The target was a DUF7296 domain-containing protein, possibly a single domain of it.

Target sequence: MYFTFYQSNPGGFTIVNDSVCDVVIIETDTADQANKKAEEIGIYFDGCSTGNDCPCCGDRWDAQYSDDKGTEEPELYGVPVYEVKSGLFRSQAYIYHLDGTKEVVNFRDN

Starting nanobody (VHH), numbered sequentially along the chain: QVQLVESVGGLVQPGDSLRLSCAASGPDISKRVIAWFRQVPGKEREFVSHIFLSFMIEYADSVEGRFTISRDSAKRTVYLQMNTLAPEDTAAYYCAAMEMRLGLEVRPENIESWGQGTLVTVSS

All structures and binding effects described here were predicted by computation, and none was measured in the laboratory.

## Candidate 1: F52I+F55W

F52I+F55W made the nanobody a far poorer predicted binder than the starting design, which remained the incumbent. In CDR2, F52 had rested against target Y6 and Y77, and F55 against Y6 and S8. The candidate could not be placed reliably on the target. Losing one ring or enlarging the other may have spoiled the fit around Y6.

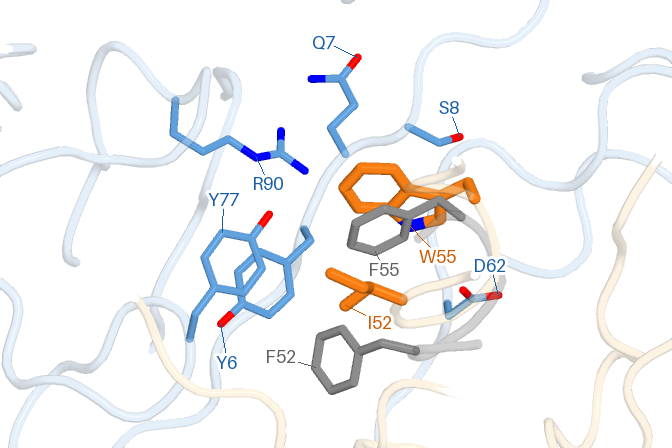
F52I+F55W near target Y6, S8 and Y77, with old side chains in gray, new ones in orange and target residues in blue. Each close-up shows one of several predicted models, with close polar atoms joined by dashes; the text goes by what most predictions agree on, which may be fewer bonds.

## Candidate 2: S30R+R101E

With S30R+R101E, predicted affinity decreased. In CDR1, S30 had touched target Y65 and hydrogen-bonded to D68. Arginine kept the Y65 contact, formed a salt bridge with D68, and hydrogen-bonded to Q64 and the backbone of D62 and A63. In CDR3, R101 had grazed target Y77, G78 and V79, whereas glutamate grazed only Y77. Adding an acid near an acid-rich target may have outweighed the new bonds, although neither substitution was tested alone.

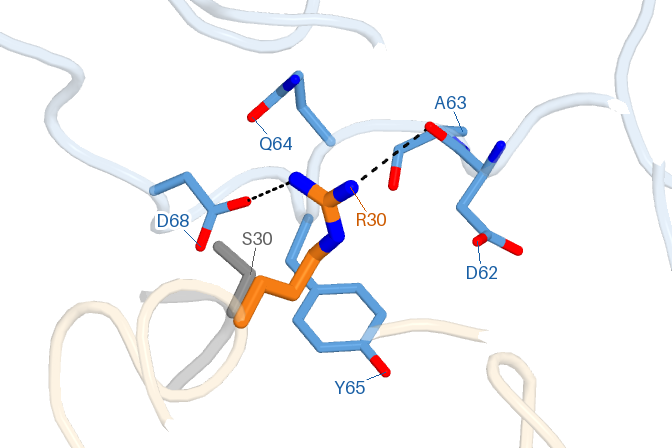
S30R beside target D62, A63, Q64, Y65 and D68.

## Candidate 3: D28E

D28E left predicted binding essentially unchanged and was not retained. Like the original CDR1 aspartate, glutamate hydrogen-bonded to the backbone of target K69 and lay near the similarly charged D68. Its longer side chain added contact with K69, to no evident benefit.

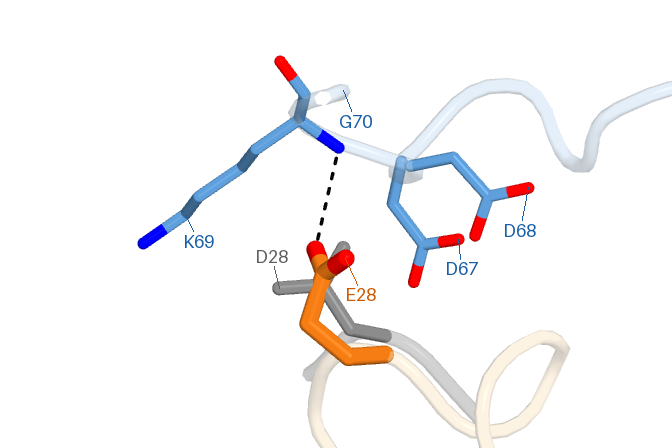
D28E beside target D68, K69 and G70.

## Candidate 4: D28I+I29Y

D28I+I29Y was computed to be unfavorable. Isoleucine, whose side chain cannot hydrogen-bond, lost the link from position 28 to the target K69 backbone and made no lasting contact. Y29 lay against target Y65, as I29 had, while binder framework residue R71 lost its salt bridge to target D62. These polar losses could account for the decline.

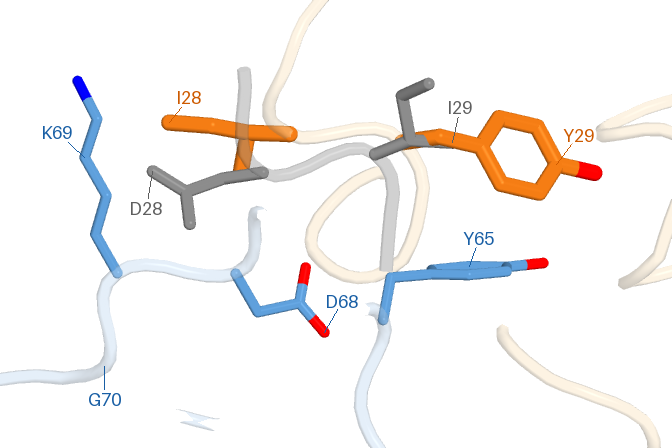
D28I+I29Y near target Y65, D68 and K69.

## Candidate 5: I29A+S54R

I29A+S54R scored about level with the incumbent and was set aside. Alanine gave up the contact with target Y65. In CDR2, arginine replaced the serine's hydrogen bond to target D62 with a salt bridge and added hydrogen bonds to S8 and the D59 backbone. However, binder R71 lost its bonds to D62 and Y65, and binder K31 switched from the target G70 backbone to Q64. Gains and losses may have cancelled.

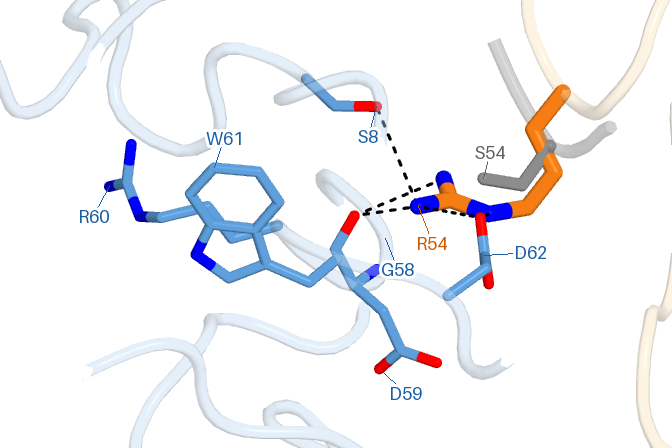
S54R beside target S8, D59 and D62.

## Candidate 6: R101F

Predicted binding was weaker with R101F. Phenylalanine settled against target G78 and V79, which arginine had only brushed, so the closer contact did not explain the result. Removing a positive charge near an acidic target was one possible cause.

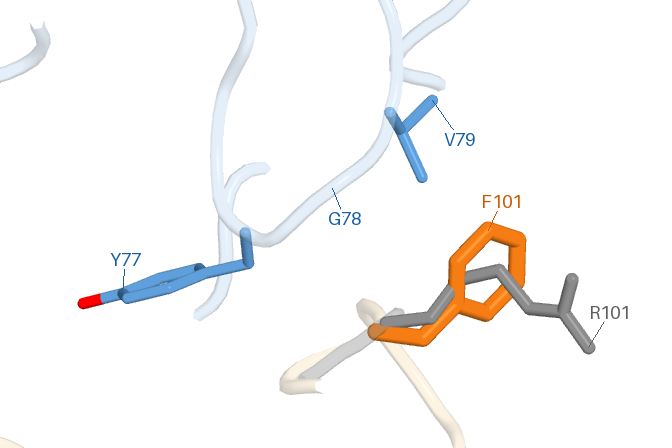
R101F beside target Y77, G78 and V79.

## Candidate 7: R101G+L102Q

R101G+L102Q was far inferior by the score, and no dependable complex emerged. R101 had been peripheral, but L102 had formed a backbone-to-backbone hydrogen bond with target Y77 and nestled among Y77, V79, V84 and L88. Polar glutamine probably suited this hydrophobic patch poorly, and glycine may also have loosened CDR3.

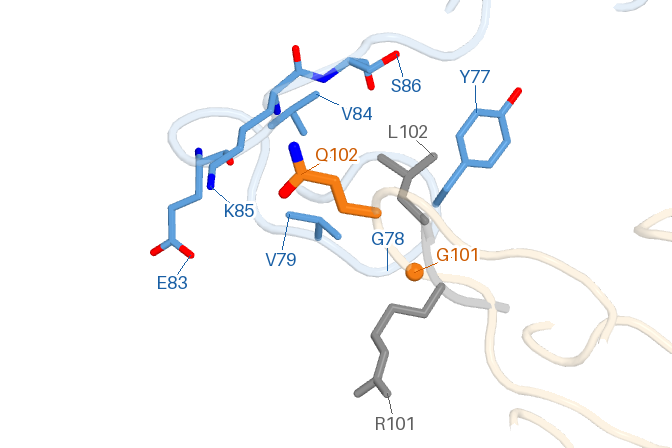
R101G+L102Q near target Y77, G78, V79 and V84.

## Candidate 8: K31Y

K31Y increased predicted affinity and became the incumbent. The CDR1 lysine had touched target G70 and hydrogen-bonded to its backbone. Tyrosine instead hydrogen-bonded to the T4 backbone and to Q64, while lying against Q64, D68 and G70. Binder D28 gained hydrogen bonds to target D68 and G70, and binder I29 gained one to D68, although S30 lost contact with target Y65 and L102 with V84. A rigid ring with a polar tip appeared to seat the whole loop more firmly.

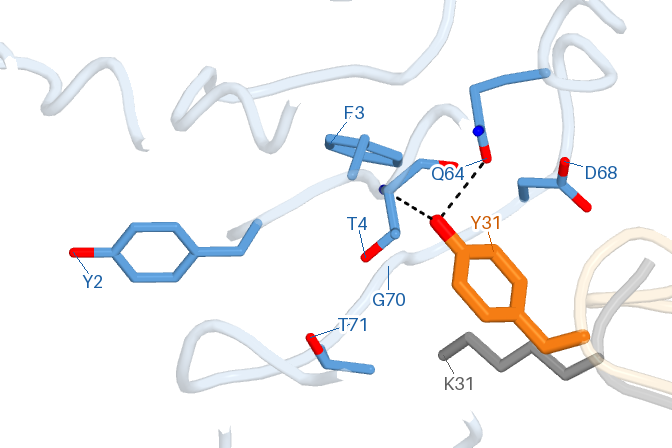
K31Y beside target T4, Q64, D68 and G70.

## Candidate 9: F52V

F52V caused a large decrease in predicted affinity. Valine did not maintain the phenylalanine's contacts with target Y6 and Y77. Binder F55 also lost contact with Y77, and binder R71 lost its bonds to target D62 and Y65. This single substitution suggested that the ring supported its neighbors as well, and that F52I may have contributed to the loss in candidate 1.

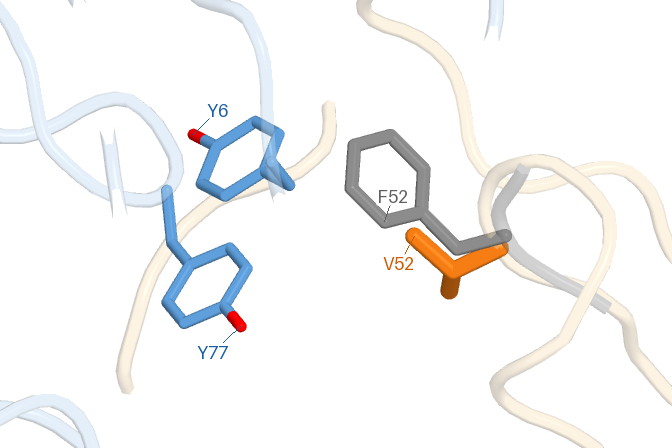
F52V beside target Y6 and Y77.

## Candidate 10: D28E+L102H

D28E+L102H was computed to be highly unfavorable, and its binding mode was uncertain. In the incumbent, D28 had engaged target D68, K69 and G70, and L102 had met Y77, V79 and L88. Because D28E had been neutral earlier, the polar histidine on a hydrophobic patch was the likelier cause. However, D28 had since gained bonds that glutamate might not preserve.

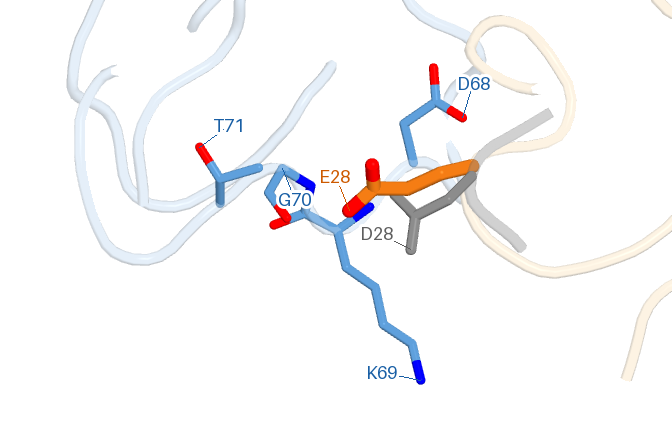
D28E near target D68, K69 and G70, with the variant superimposed on the earlier design's pose.

## Candidate 11: G26L+S54D

Predicted binding was much weaker with G26L+S54D, for which the modelling settled on no credible arrangement. Binder G26 had only skimmed target D67, whereas S54 had hydrogen-bonded to D62. Aspartate at position 54 would be expected to repel D62 and the nearby D59, though replacing the flexible glycine could also have strained CDR1.

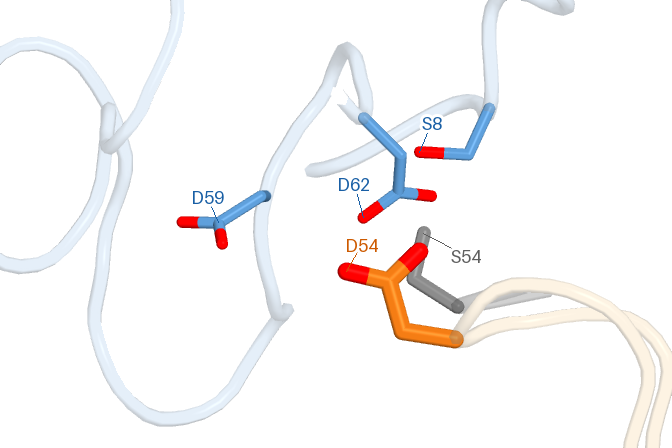
S54D near target S8, D59 and D62, with the variant overlaid on the earlier design's pose.

## Candidate 12: Y31K+S54N

Y31K+S54N gave a poorer predicted binder. Restoring lysine brought back the bond to the target G70 backbone but removed those to T4 and Q64, along with the bonds that binder D28 and I29 had gained. N54 hydrogen-bonded to the target D59 backbone in place of D62. The reversal of K31Y could explain the decline, leaving the effect of asparagine unresolved.

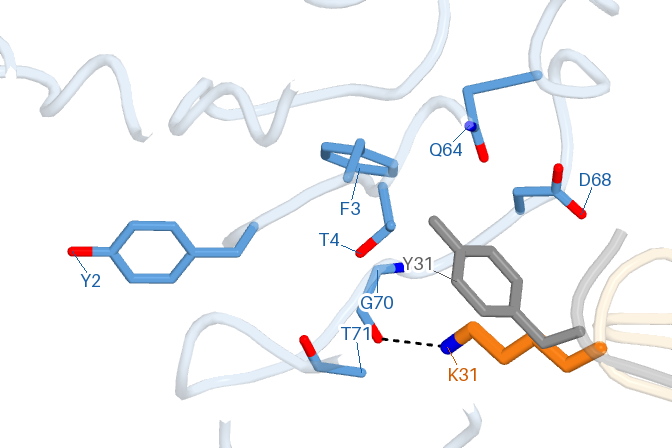
Y31K beside target T4, Q64, D68 and G70.

## Candidate 13: D28G

D28G sharply decreased predicted affinity, and the candidate could not be docked with confidence. Despite its proximity to the like charge of target D68, aspartate had made a backbone hydrogen bond to that residue and bonded to the backbones of K69 and G70. Glycine removed the side chain and probably made CDR1 too flexible to hold this network.

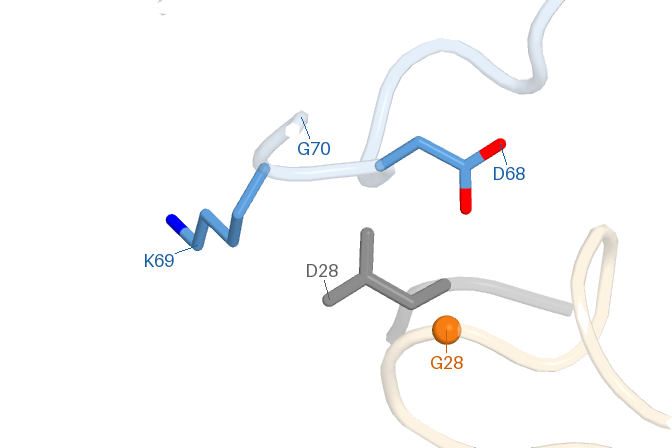
D28G near target D68, K69 and G70.

## Candidate 14: I29S+S54K

I29S+S54K was superior by the score and was carried forward with K31Y. Serine retained only marginal contact with target Y65 and D68. Lysine, replacing a single hydrogen bond to target D62, formed a salt bridge with it and hydrogen-bonded to S8 and the D59 backbone. Binder R71 lost its bridge to D62, but framework S73 gained a hydrogen bond there; binder S30 regained target Y65, and Y31 shifted from G70 to T71.

A positive charge plausibly suited this acidic loop. Yet arginine had made the same bonds in candidate 5 without net gain, so the improvement could not be assigned to S54K alone.

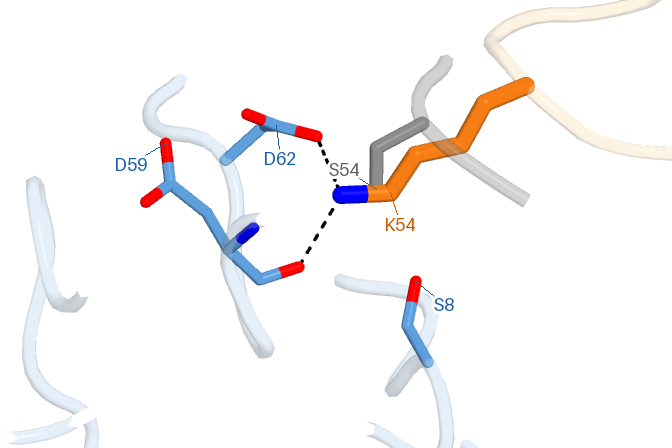
S54K beside target S8, D59 and D62.

## Candidate 15: P27E+S30I

P27E+S30I was a much poorer predicted binder. In CDR1, proline had rested against target K69, which glutamate scarcely reached. I30 kept the contact with target Y65 but lacked the serine's hydrogen bond to D68, and binder D28 also disengaged from D68. Binder Y31 gained contacts with target T4 and Y6, and K54 a salt bridge with D59. These apparently did not compensate for losing the hold on D68 and the proline's rigidity.

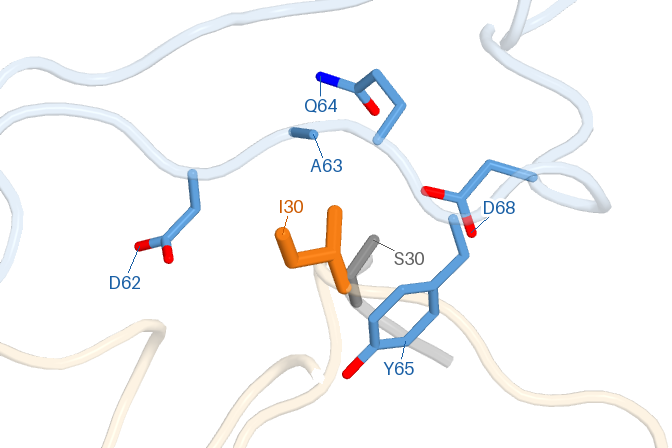
S30I beside target Q64, Y65 and D68.

## Candidate 16: M56L+E99K

Predicted binding was stronger with M56L+E99K, which became the incumbent. In CDR2, leucine met target Y77 and L88 just as methionine had, and CDR3 position 99 made no persistent target contact before or after. The contacts therefore left the gain unexplained. Leucine's lower flexibility, or the exchange of a negative for a positive charge near an acidic target, may have helped.

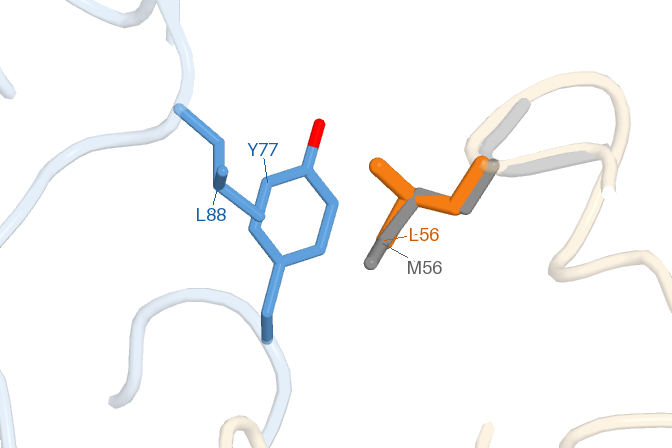
M56L beside target Y77 and L88.

## Candidate 17: Y31Q

Y31Q was computed to be strongly unfavorable and was discarded. Tyrosine had hydrogen-bonded to the target T4 backbone and Q64 while lying against D68 and T71; glutamine merely brushed Y6 and Q64. Hydrogen-bonding capacity alone seemed insufficient without the ring's reach and surface.

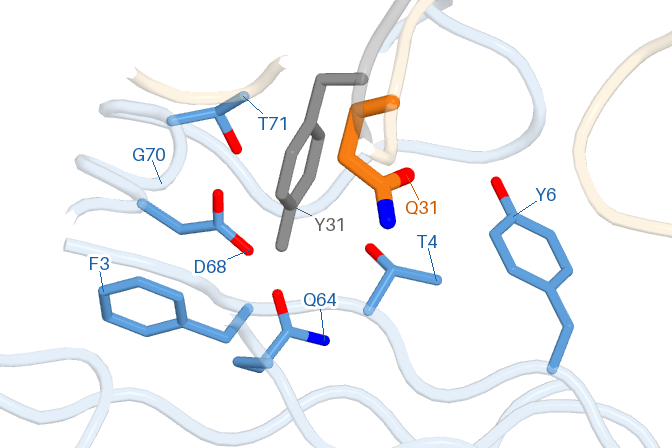
Y31Q near target T4, Y6, Q64, D68 and T71.

## The resulting design

The best design was candidate 16, carrying I29S+K31Y+S54K+M56L+E99K. It was a far better predicted binder than the starting nanobody, and its interface was modelled with confidence.

Final sequence: QVQLVESVGGLVQPGDSLRLSCAASGPDSSYRVIAWFRQVPGKEREFVSHIFLKFLIEYADSVEGRFTISRDSAKRTVYLQMNTLAPEDTAAYYCAAMKMRLGLEVRPENIESWGQGTLVTVSS

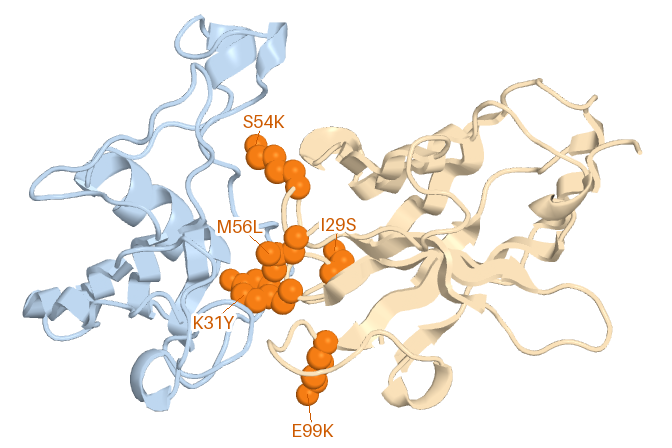
The final complex, with the target in pale blue, the binder in pale orange and side chains that differ from the start as orange spheres.

## What the target favored

The predictions favored a CDR1 that combined hydrogen bonding with aromatic contact. Binder Y31, reaching target T4 and Q64, outperformed both lysine and glutamine. Position 28 suited an acidic side chain bonding to the target backbone around K69, and S30 supplied a hydrogen bond to D68. Position 29 did not need to be large.

A hydrophobic surface was favored against target Y6, Y77 and L88, supplied by binder F52, L53, F55, L56, M100 and L102. The evidence was most direct for the ring at position 52, and both candidates with a polar residue at 102 fared far worse. Beside target D59 and D62, lysine at binder position 54 appeared suitable, though it was never tested alone. Framework R71, S73 and R76 completed the interface with target D62, Y65 and D67.

The predictions argued against glycine at binder position 28, a smaller aliphatic residue at 52 and phenylalanine at 101. More tentatively, since these came in pairs, they disfavored polar residues at 102, nonpolar residues at 28 or 30, and added acids at 27, 54 or 101. Extra contacts did not by themselves ensure stronger predicted binding.